Side-chain chemistry at an antibody interface with Avd

A largely helical site on the diversity-generating retroelement protein Avd posed a mixed chemical problem: an antibody Fv had to cover nonpolar side chains while accommodating the acidic and basic groups among them. All structures and outcomes described here were computed, and none was measured experimentally.

Target sequence: MERAEVPILKKTIELYKTYYNFLELFPKKDKYALGAKCEEYIIAVLELLLETSYLPKEAKRPILLAANNKFETLKIFIRVLRELKILDQKKYLTLQTTIQEIGRMFGGWIKTL

Starting Fv: VH: DVQLQESGPSLVKPSQTLSLTCSVTGDFLSRALWSWIRKFPGNRLEYMGYVLRSGGTYYNPSLKSRISITRDTSKNQYYLDLNSVTTEDTATYYCANLYHGYWGQGTLVTVSA VL: DIVLTQSPATLSVTPGNSVSLSCRASQSIEDELHWYQQKSHESPRLLIKYASTRESGIPSRFRGRGRGTRFRLSINSVETEDFGMYFCQQYYSRNVTFGGGTKLEIK

The predicted pose of the binder on its target:
């Protein structure tokens, strides 16, 4: 039986890799602006998930909630990339599929703490 | 491979501050949380506390306000300061990532007049 | 604090025989119990985490079991390299604690 942190870390790494490839194709202006901001947020979520994973069980909940808050903000930024047409609809939906899986994993893990 | 190396003085006088450094190399994932543990003569292990990469800390209540654990993320170094030492603080000090089971080699610190 | 009580304090065994080491927690820690081996002049070596999951590179003769408050580490067919100290460690509470240890020595 896999511990809860393994699936969400794997999916968040998958999100980062997918986003990284899309970011490489952004116009230069956007790549170093909102594009870089989204990358920064994905990395921040990963760092918080690692901290959560490494903590004793009693200490996990506040850090996991912080990771979830960052993740919710990231979702908004990704939607803005679509609305500015920096991401086409197909790329947006590809990211959104992974984002929804991660969101369900956050909800499930938080419930057990 | 992850390597943790403790450094600092091997002899400290009573009432002084014991200061140790942990230098971490290798695996980025191991850098999310670092702990200090000490082993007393007679093989008793005592957890001292942790620092997160994000800066949050936890300290063993038995050490109260005597302990400070800090980090410098740009150097990948983690620090232990233990104030007002007595001979009862004579121990081998380890830095560790307890989630992965990575431990430094340990450094013996003797507190003696 | 969560107290971990290890027994016996010393366990004498002839190589080739099997042993079982005990760790009891003062309250439920679910499966958040890890086992370490420490030989003289070495750092602790993680053997088992989460009560029963063997770490990479740890021989299959080491097996952990338990949940809640009672945990055991079994070593089937003890080898001469297995002698040394064994500690349990809980990772449930923020104030991490270790057991007092069991010394495994040659009979």
């Amino acid at each position: 039986m896999e511990r809860a942190e393994v699936p969400i870390l794997k999916k968040t790494i998958e999100l980062y890799k997918t986003y990284y490839n899309f970011l490489e194709l952004f116009p230069k202006k956007d790549k170093y602006a909102l594009g870089a901001k989204c990358e920064e947020y994905i990395i921040a979520v990963l760092e918080l998930l690692l901290e959560t994973s490494y903590l004793p069980k009693e200490a996990k909940r506040p850090i996991l909630l912080a990771a979830n808050n960052k993740f919710e903000t990231l979702k908004i930024f990704i939607r803005v990339l679509r609305e500015l047409k920096i991401l086409d609809q197909k790329k947006y939906l590809t990211l959104q599929t992974t984002i929804q899986e991660i969101g369900r994993m956050f909800g499930g893990w938080i419930k057990t703490l | 491979d992850v390597q943790l190396q403790e450094s600092g003085p091997s002899l400290v006088k009573p009432s002084q501050t014991l200061s140790l450094t942990c230098s971490v190399t290798g695996d980025f994932l191991s850098r999310a949380l670092w702990s200090w543990i000490r082993k007393f003569p007679g093989n008793r292990l005592e957890y001292m506390g942790y620092v997160l990469r994000s800066g949050g800390t936890y300290y063993n209540p038995s050490l109260k306000s005597r302990i400070s654990i800090t980090r410098d993320t740009s150097k990948n170094q983690y620090y232990l300061d233990l104030n007002s030492v007595t001979t009862e603080d004579t121990a081998t000090y380890y830095c560790a990532n307890l989630y992965h089971g990575y431990w430094g080699q340990g450094t013996l610190v003797t507190v003696s007049a | 604090d969560i107290v971990l009580t290890q027994s016996p304090a010393t366990l004498s065994v002839t190589p080739g025989n099997s042993v079982s080491l005990s760790c009891r927690a003062s309250q439920s820690i679910e499966d958040e119990l890890h086992w370490y081996q420490q030989k003289s002049h070495e750092s602790p070596r993680l053997l088992i985490k989460y009560a029963s999951t063997r770490e990479s590179g740890i021989p299959s003769r080491f097996r952990g079991r338990g949940r809640g408050t009672r945990f055991r580490l079994s070593i089937n067919s003890v080898e001469t390299e297995d002698f040394g100290m064994y500690f349990c460690q809980q990772y449930y509470s923020r104030n991490v604690t270790f057991g007092g240890g069991t010394k495994l020595e040659i009979k």

Numbering is sequential along each chain. Antibody residues are marked VH or VL, and unmarked residues belong to Avd.

1. The first candidate changed VH alanine 32 to methionine and VL arginine 94 to lysine. The alanine lay against Leu50, Glu51 and Tyr54, while the arginine touched Ala59 and made a backbone hydrogen bond to Glu58. Predicted affinity was higher than at the start, and both changes were kept. Methionine met the same residues, perhaps filling the space more fully, and lysine retained only the Ala59 contact.

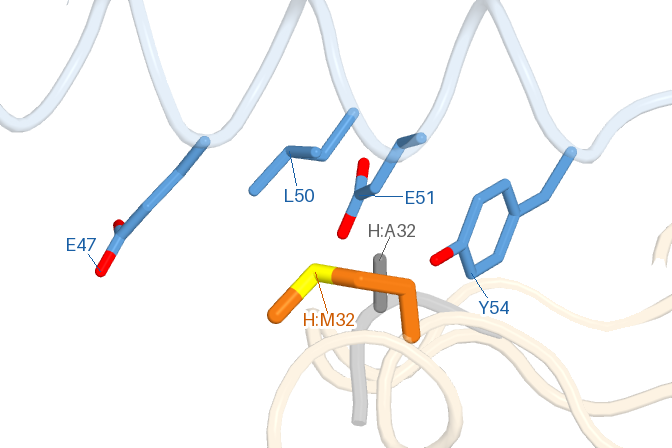
VH alanine 32 to methionine near Leu50, Glu51 and Tyr54, with the old side chain gray, the new one orange and the target blue. Each close-up shows one of several predicted models, with close polar atoms joined by dashes; the text follows the consensus of the predictions, so the two can differ.

2. VH leucine 52 to alanine was paired with VL valine 96 to threonine. The leucine contacted Glu51 and Leu55, and the valine grazed Pro56. This candidate ranked higher and became the best design so far. Alanine kept only Glu51, and VH Ser54 lost its backbone hydrogen bond there, but threonine settled against Pro56, possibly compensating.

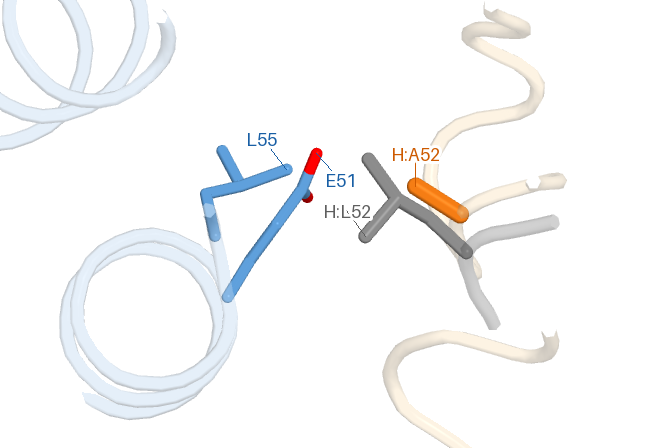
VH leucine 52 to alanine beside Glu51 and Leu55.

3. In VH, leucine 29 was changed to glycine and tyrosine 99 to aspartate. The leucine touched Leu50 and made a backbone hydrogen bond to Tyr54; the tyrosine rested against Ser53 and Tyr54. The result was a far poorer predicted binder. It could not be placed reliably on Avd, so lost nonpolar packing was only a plausible explanation.

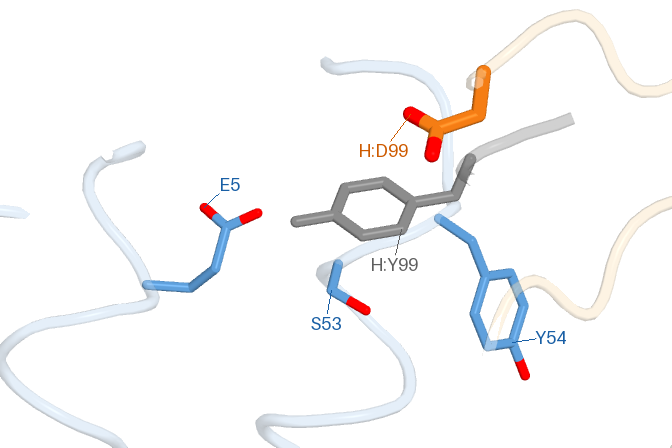
VH tyrosine 99 to aspartate near Ser53 and Tyr54.

4. VH tryptophan 34 to leucine, glycine 56 to histidine and threonine 57 to isoleucine altered positions without persistent target contacts. The combination ranked higher and was carried forward. Histidine reached Ile63, and VH Ser54 regained its backbone bond to Glu51. The wider footprint may have helped, although indirect effects of the other two changes remained possible.

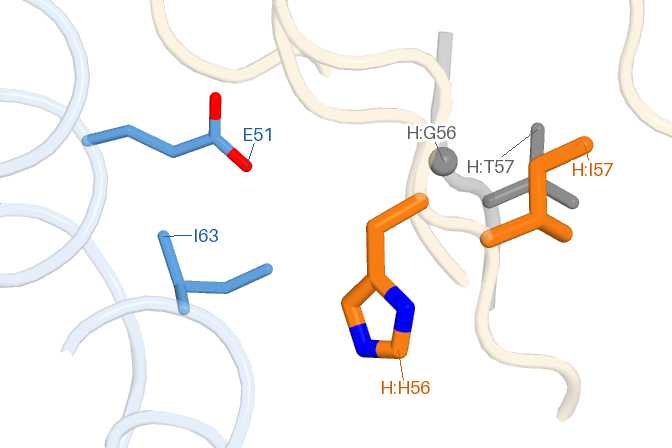
VH glycine 56 to histidine and threonine 57 to isoleucine, with Glu51 and Ile63.

5. VL glutamate 30 to glutamine and tyrosine 50 to serine replaced a salt-bridge partner of Lys57 and a ring lying against Arg3, respectively. Predicted affinity was lower. Glutamine still touched Lys57 and hydrogen-bonded to it, while serine scarcely reached Arg3. Losing either the charge pairing or the aromatic surface could have been responsible.

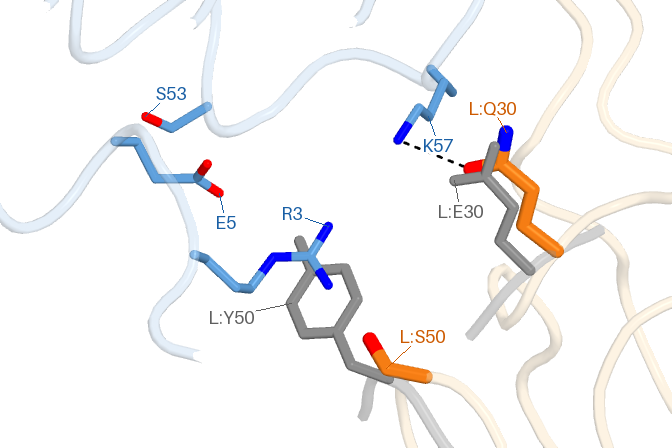
VL glutamate 30 to glutamine and tyrosine 50 to serine, with Arg3 and Lys57.

6. VH histidine 100 to tyrosine accompanied VL tyrosine 50 to glutamate. The histidine packed against and hydrogen-bonded to Tyr54, and the original tyrosine contacted Arg3. The candidate ranked far lower than the best design so far. No dependable binding geometry emerged, leaving the cause unresolved.

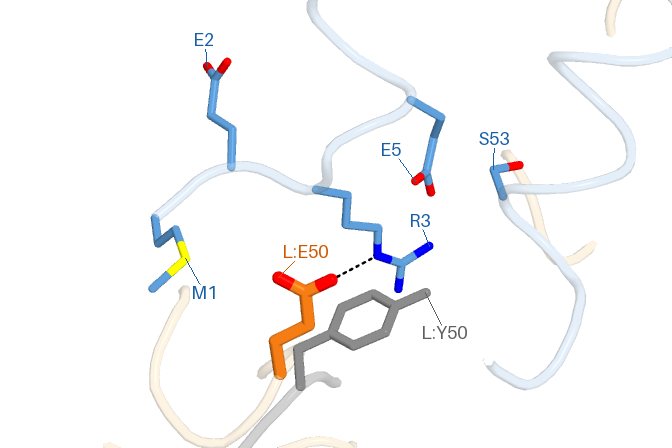
VL tyrosine 50 to glutamate near Glu2, Arg3 and Glu5.

7. In VL, tyrosine 50 was changed to phenylalanine and tyrosine 92 to arginine. The former touched Arg3; the latter held Lys57 and Glu58 through packing and backbone hydrogen bonds. Predicted affinity was essentially unchanged, and neither change was adopted. Phenylalanine preserved the Arg3 contact and arginine the backbone bonds, which perhaps made some lost packing and a like charge near Lys57 tolerable.

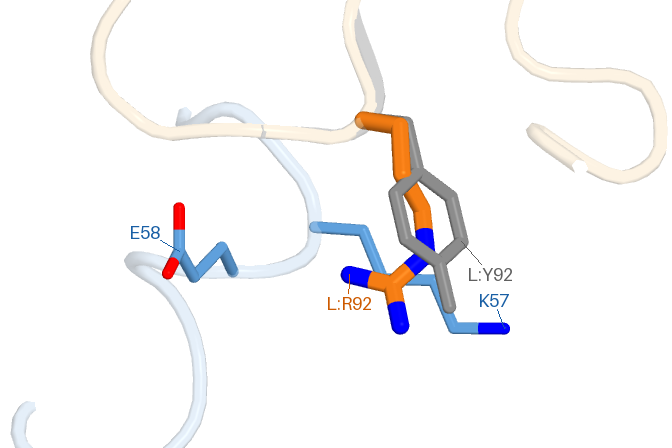
VL tyrosine 92 to arginine beside Lys57 and Glu58.

8. The next candidate combined VL tyrosine 91 to tryptophan with VL tyrosine 92 to phenylalanine. VL Tyr91 spanned Tyr54, Leu55 and Pro56 and hydrogen-bonded to the backbones of Tyr54 and Lys57; its neighbor engaged Lys57 and Glu58. Predicted affinity was much lower. Tryptophan lost Leu55 and the bond to Tyr54, and phenylalanine lost the backbone bond to Lys57, suggesting that the loop no longer fitted closely.

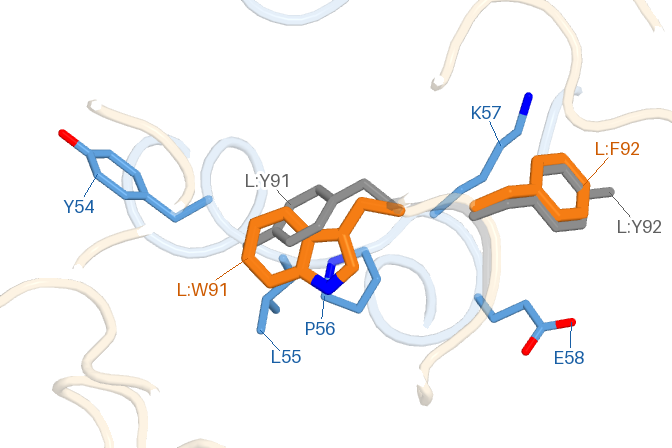
VL tyrosine 91 to tryptophan and tyrosine 92 to phenylalanine, with Tyr54 through Glu58.

9. VH arginine 53 to phenylalanine came with VH glycine 101 to alanine. The arginine formed a salt bridge with Glu47, whereas the glycine had no stable contact. This was a better predicted binder and became the best design so far. Phenylalanine lay against Glu47, alanine stayed off the target, and VH Leu98 replaced VH His100 against Tyr54. The repacking may have outweighed the lost polar interactions.

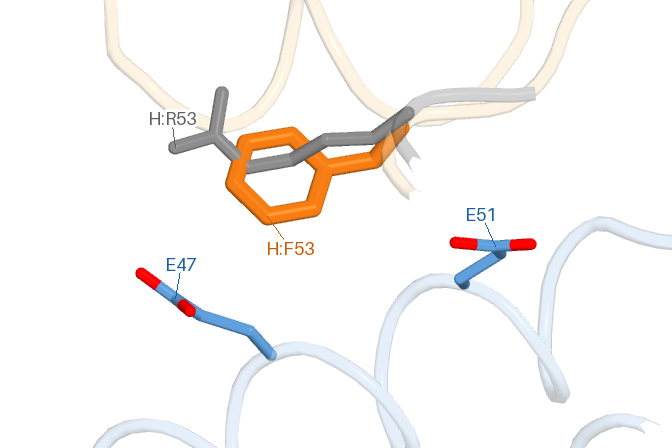
VH arginine 53 to phenylalanine near Glu47 and Glu51.

10. VH serine 54 to glycine and leucine 98 to isoleucine followed. The serine hydrogen-bonded to Glu51 through both backbone and side chain, and the leucine touched Tyr54. The pair ranked lower. Glycine kept only the backbone bond, and isoleucine left Tyr54, losses that the returning VH His100 contacts apparently did not offset.

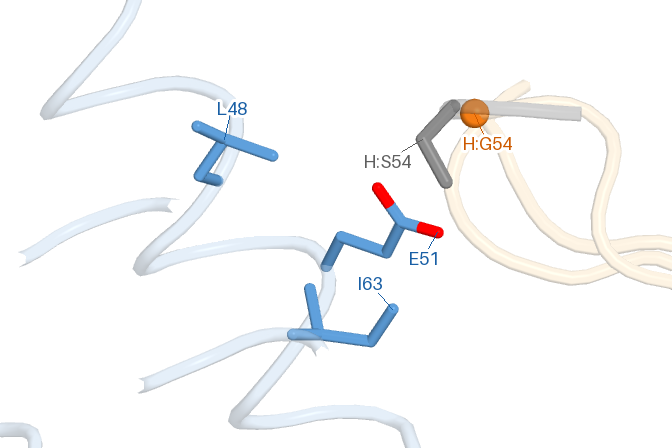
VH serine 54 to glycine, with Leu48, Glu51 and Ile63.

11. VH methionine 32 to aspartate was tested with VH tyrosine 50 to phenylalanine. The methionine covered Leu50, Glu51 and Tyr54, and the tyrosine met Leu55. A far poorer predicted binder resulted. Phenylalanine retained Leu55 and added Pro56, but aspartate only brushed Tyr54, and nearby VH residues lost contacts. A carboxylate facing nonpolar surface and Glu51 was the likelier cause.

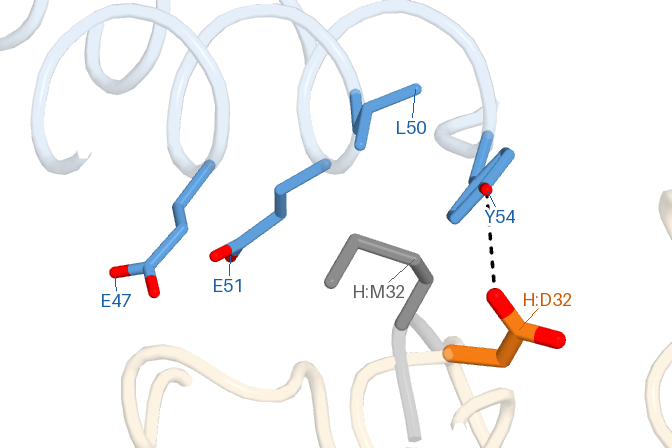
VH methionine 32 to aspartate near Leu50, Glu51 and Tyr54.

12. This candidate changed VH methionine 32 to leucine, VH leucine 33 to tyrosine and VL glutamate 30 to aspartate. The methionine touched Leu50, Glu51 and Tyr54, the original leucine Tyr54 and Leu55, and the glutamate Lys57. It ranked lower. VH Leu32 preserved the methionine's contacts, but VH Tyr33 lost Tyr54, and VL Asp30 kept the salt bridge without the packing. Either loss might have mattered.

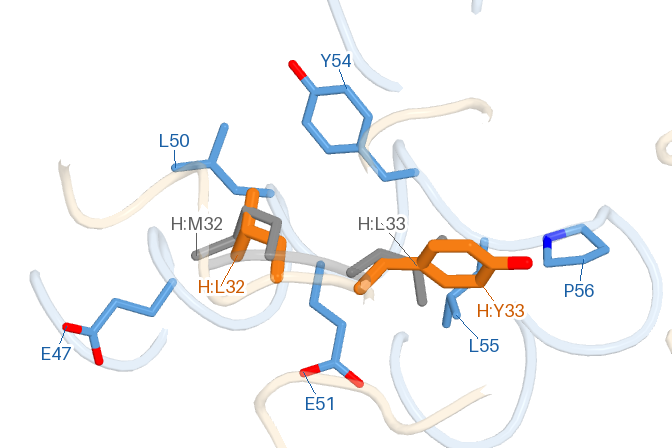
VH methionine 32 to leucine and leucine 33 to tyrosine, with Leu50, Glu51, Tyr54 and Leu55.

13. VH alanine 52 to serine and phenylalanine 53 to asparagine replaced residues touching Glu51 and Glu47, respectively. The ranking hardly moved, and the best design so far was retained. Serine added a hydrogen bond to Glu51, possibly balancing asparagine's faint contact with the two glutamates.

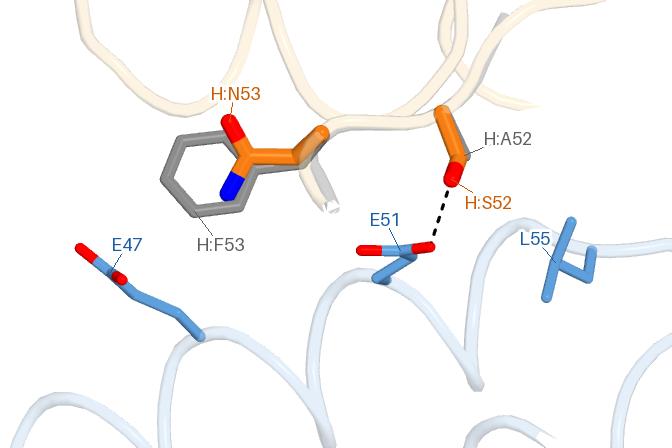
VH alanine 52 to serine and phenylalanine 53 to asparagine, with Glu47 and Glu51.

14. In VH, phenylalanine 28 was changed to asparagine, leucine 29 to phenylalanine and leucine 33 to aspartate. The original residues contacted Glu47, Leu50, and the Tyr54–Leu55 pair, respectively. Predicted affinity was far lower. The first two positions disengaged, aspartate merely grazed Tyr54, and VH Met32 lost its contacts too, suggesting that this loop's nonpolar residues packed as a unit.

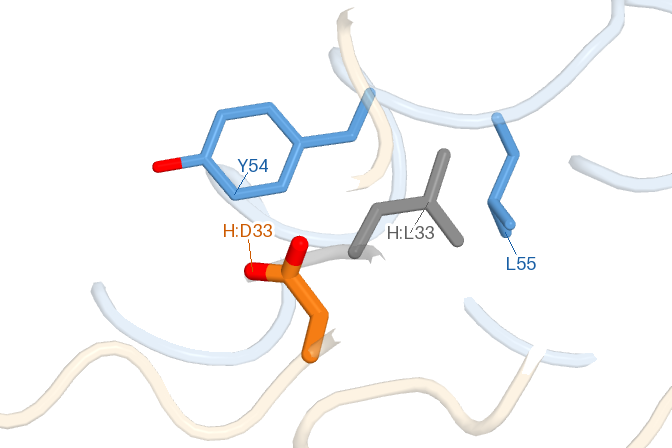
VH leucine 33 to aspartate beside Tyr54 and Leu55.

15. VH phenylalanine 28 to proline and methionine 32 to isoleucine altered the ring on Glu47 and the side chain covering Leu50, Glu51 and Tyr54. The candidate was a poorer predicted binder. Isoleucine kept the same partners, while proline made no lasting contact. Loss of the ring was a plausible cause, though branching at VH position 32 could also have contributed.

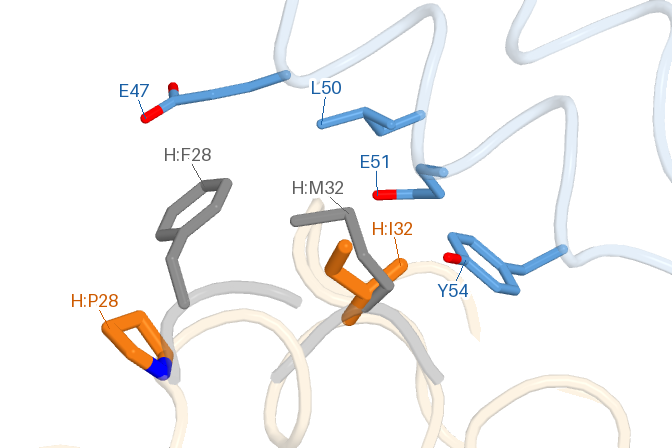
VH phenylalanine 28 to proline and methionine 32 to isoleucine, with Glu47, Leu50 and Tyr54.

16. VL tyrosine 50 to lysine was combined with VL tyrosine 91 to lysine. One ring had met Arg3 and the other Tyr54 through Pro56. This design ranked far lower. Only the backbone bond from VL position 91 to Lys57 survived at these sites, and VL Asp31 lost its salt bridge to Arg3. Lost aromatic packing and repulsion from Arg3 were both likely factors.

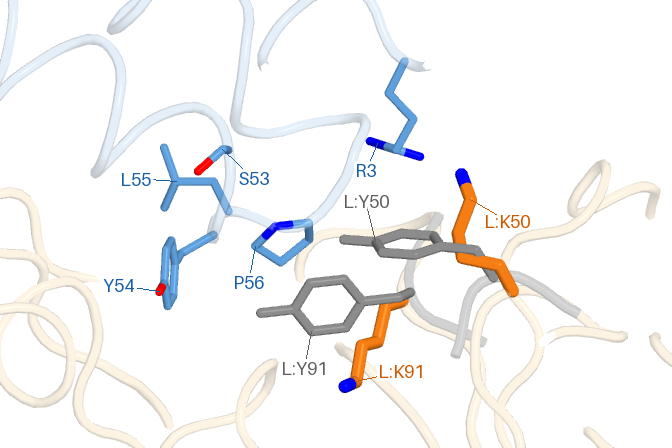
VL tyrosines 50 and 91 to lysine, with Arg3, Tyr54, Leu55 and Pro56.

17. VH tyrosine 50 to asparagine and phenylalanine 53 to glutamate replaced rings contacting Leu55 and Glu47, respectively. Predicted affinity was lower. Asparagine lost Leu55, glutamate only skimmed Glu51, and VH Leu29 left Leu50. Reduced packing and an added acid near the target's glutamates probably explained the decline.

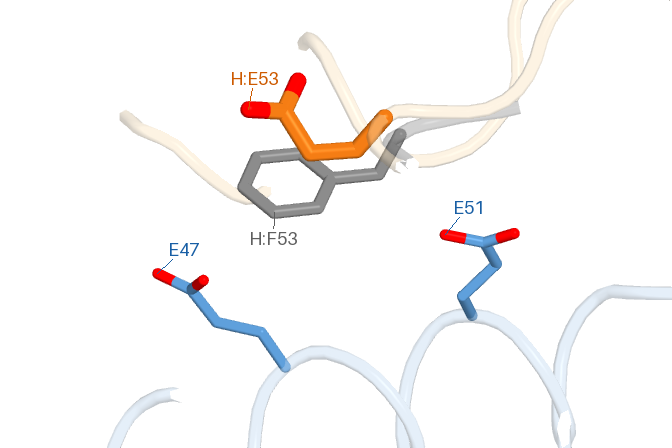
VH phenylalanine 53 to glutamate near Glu47 and Glu51.

Candidate 9 was the best overall and a far better predicted binder than the start. It had acquired VH Met32, Leu34, Ala52, Phe53, His56, Ile57 and Ala101, together with VL Lys94 and Thr96.

Final Fv: VH: DVQLQESGPSLVKPSQTLSLTCSVTGDFLSRMLLSWIRKFPGNRLEYMGYVAFSGHIYYNPSLKSRISITRDTSKNQYYLDLNSVTTEDTATYYCANLYHAYWGQGTLVTVSA VL: DIVLTQSPATLSVTPGNSVSLSCRASQSIEDELHWYQQKSHESPRLLIKYASTRESGIPSRFRGRGRGTRFRLSINSVETEDFGMYFCQQYYSKNTTFGGGTKLEIK

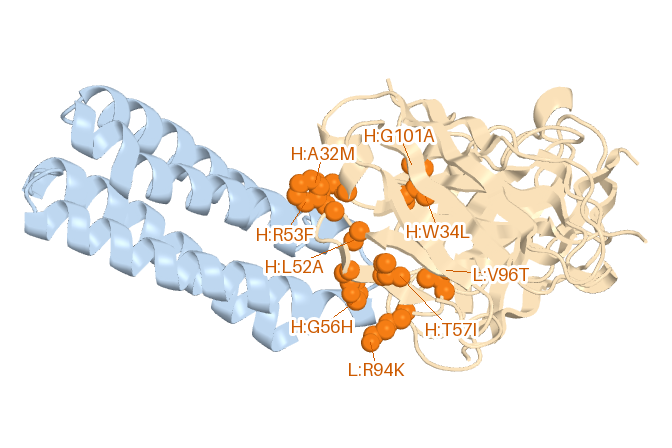
The final complex, with Avd pale blue, the Fv pale orange and side chains that differ from the start as orange spheres.

Because changes came in groups, preferences at single positions remained inferences. The predictions favored nonpolar coverage of Leu50, Tyr54 and Leu55 by VH Leu29, Met32, Leu33 and Leu98, supported by rings at VH positions 50 and 99. Tyrosine suited VL position 91, where it combined packing with a hydrogen bond to the Tyr54 backbone, while VL position 92 appeared tolerant if its backbone bonds survived.

Around this core, the predictions favored VL acids at positions 30 to 32 facing Lys57 and Arg3, an aromatic ring at VL position 50 against Arg3, and the VH Ser54 hydroxyl for Glu51, with VH Phe28 and His56 reaching Glu47 and Ile63. They disfavored designs that stripped away this packing, above all those placing charges at VH positions 32, 33 or 99, or at VL positions 50 or 91.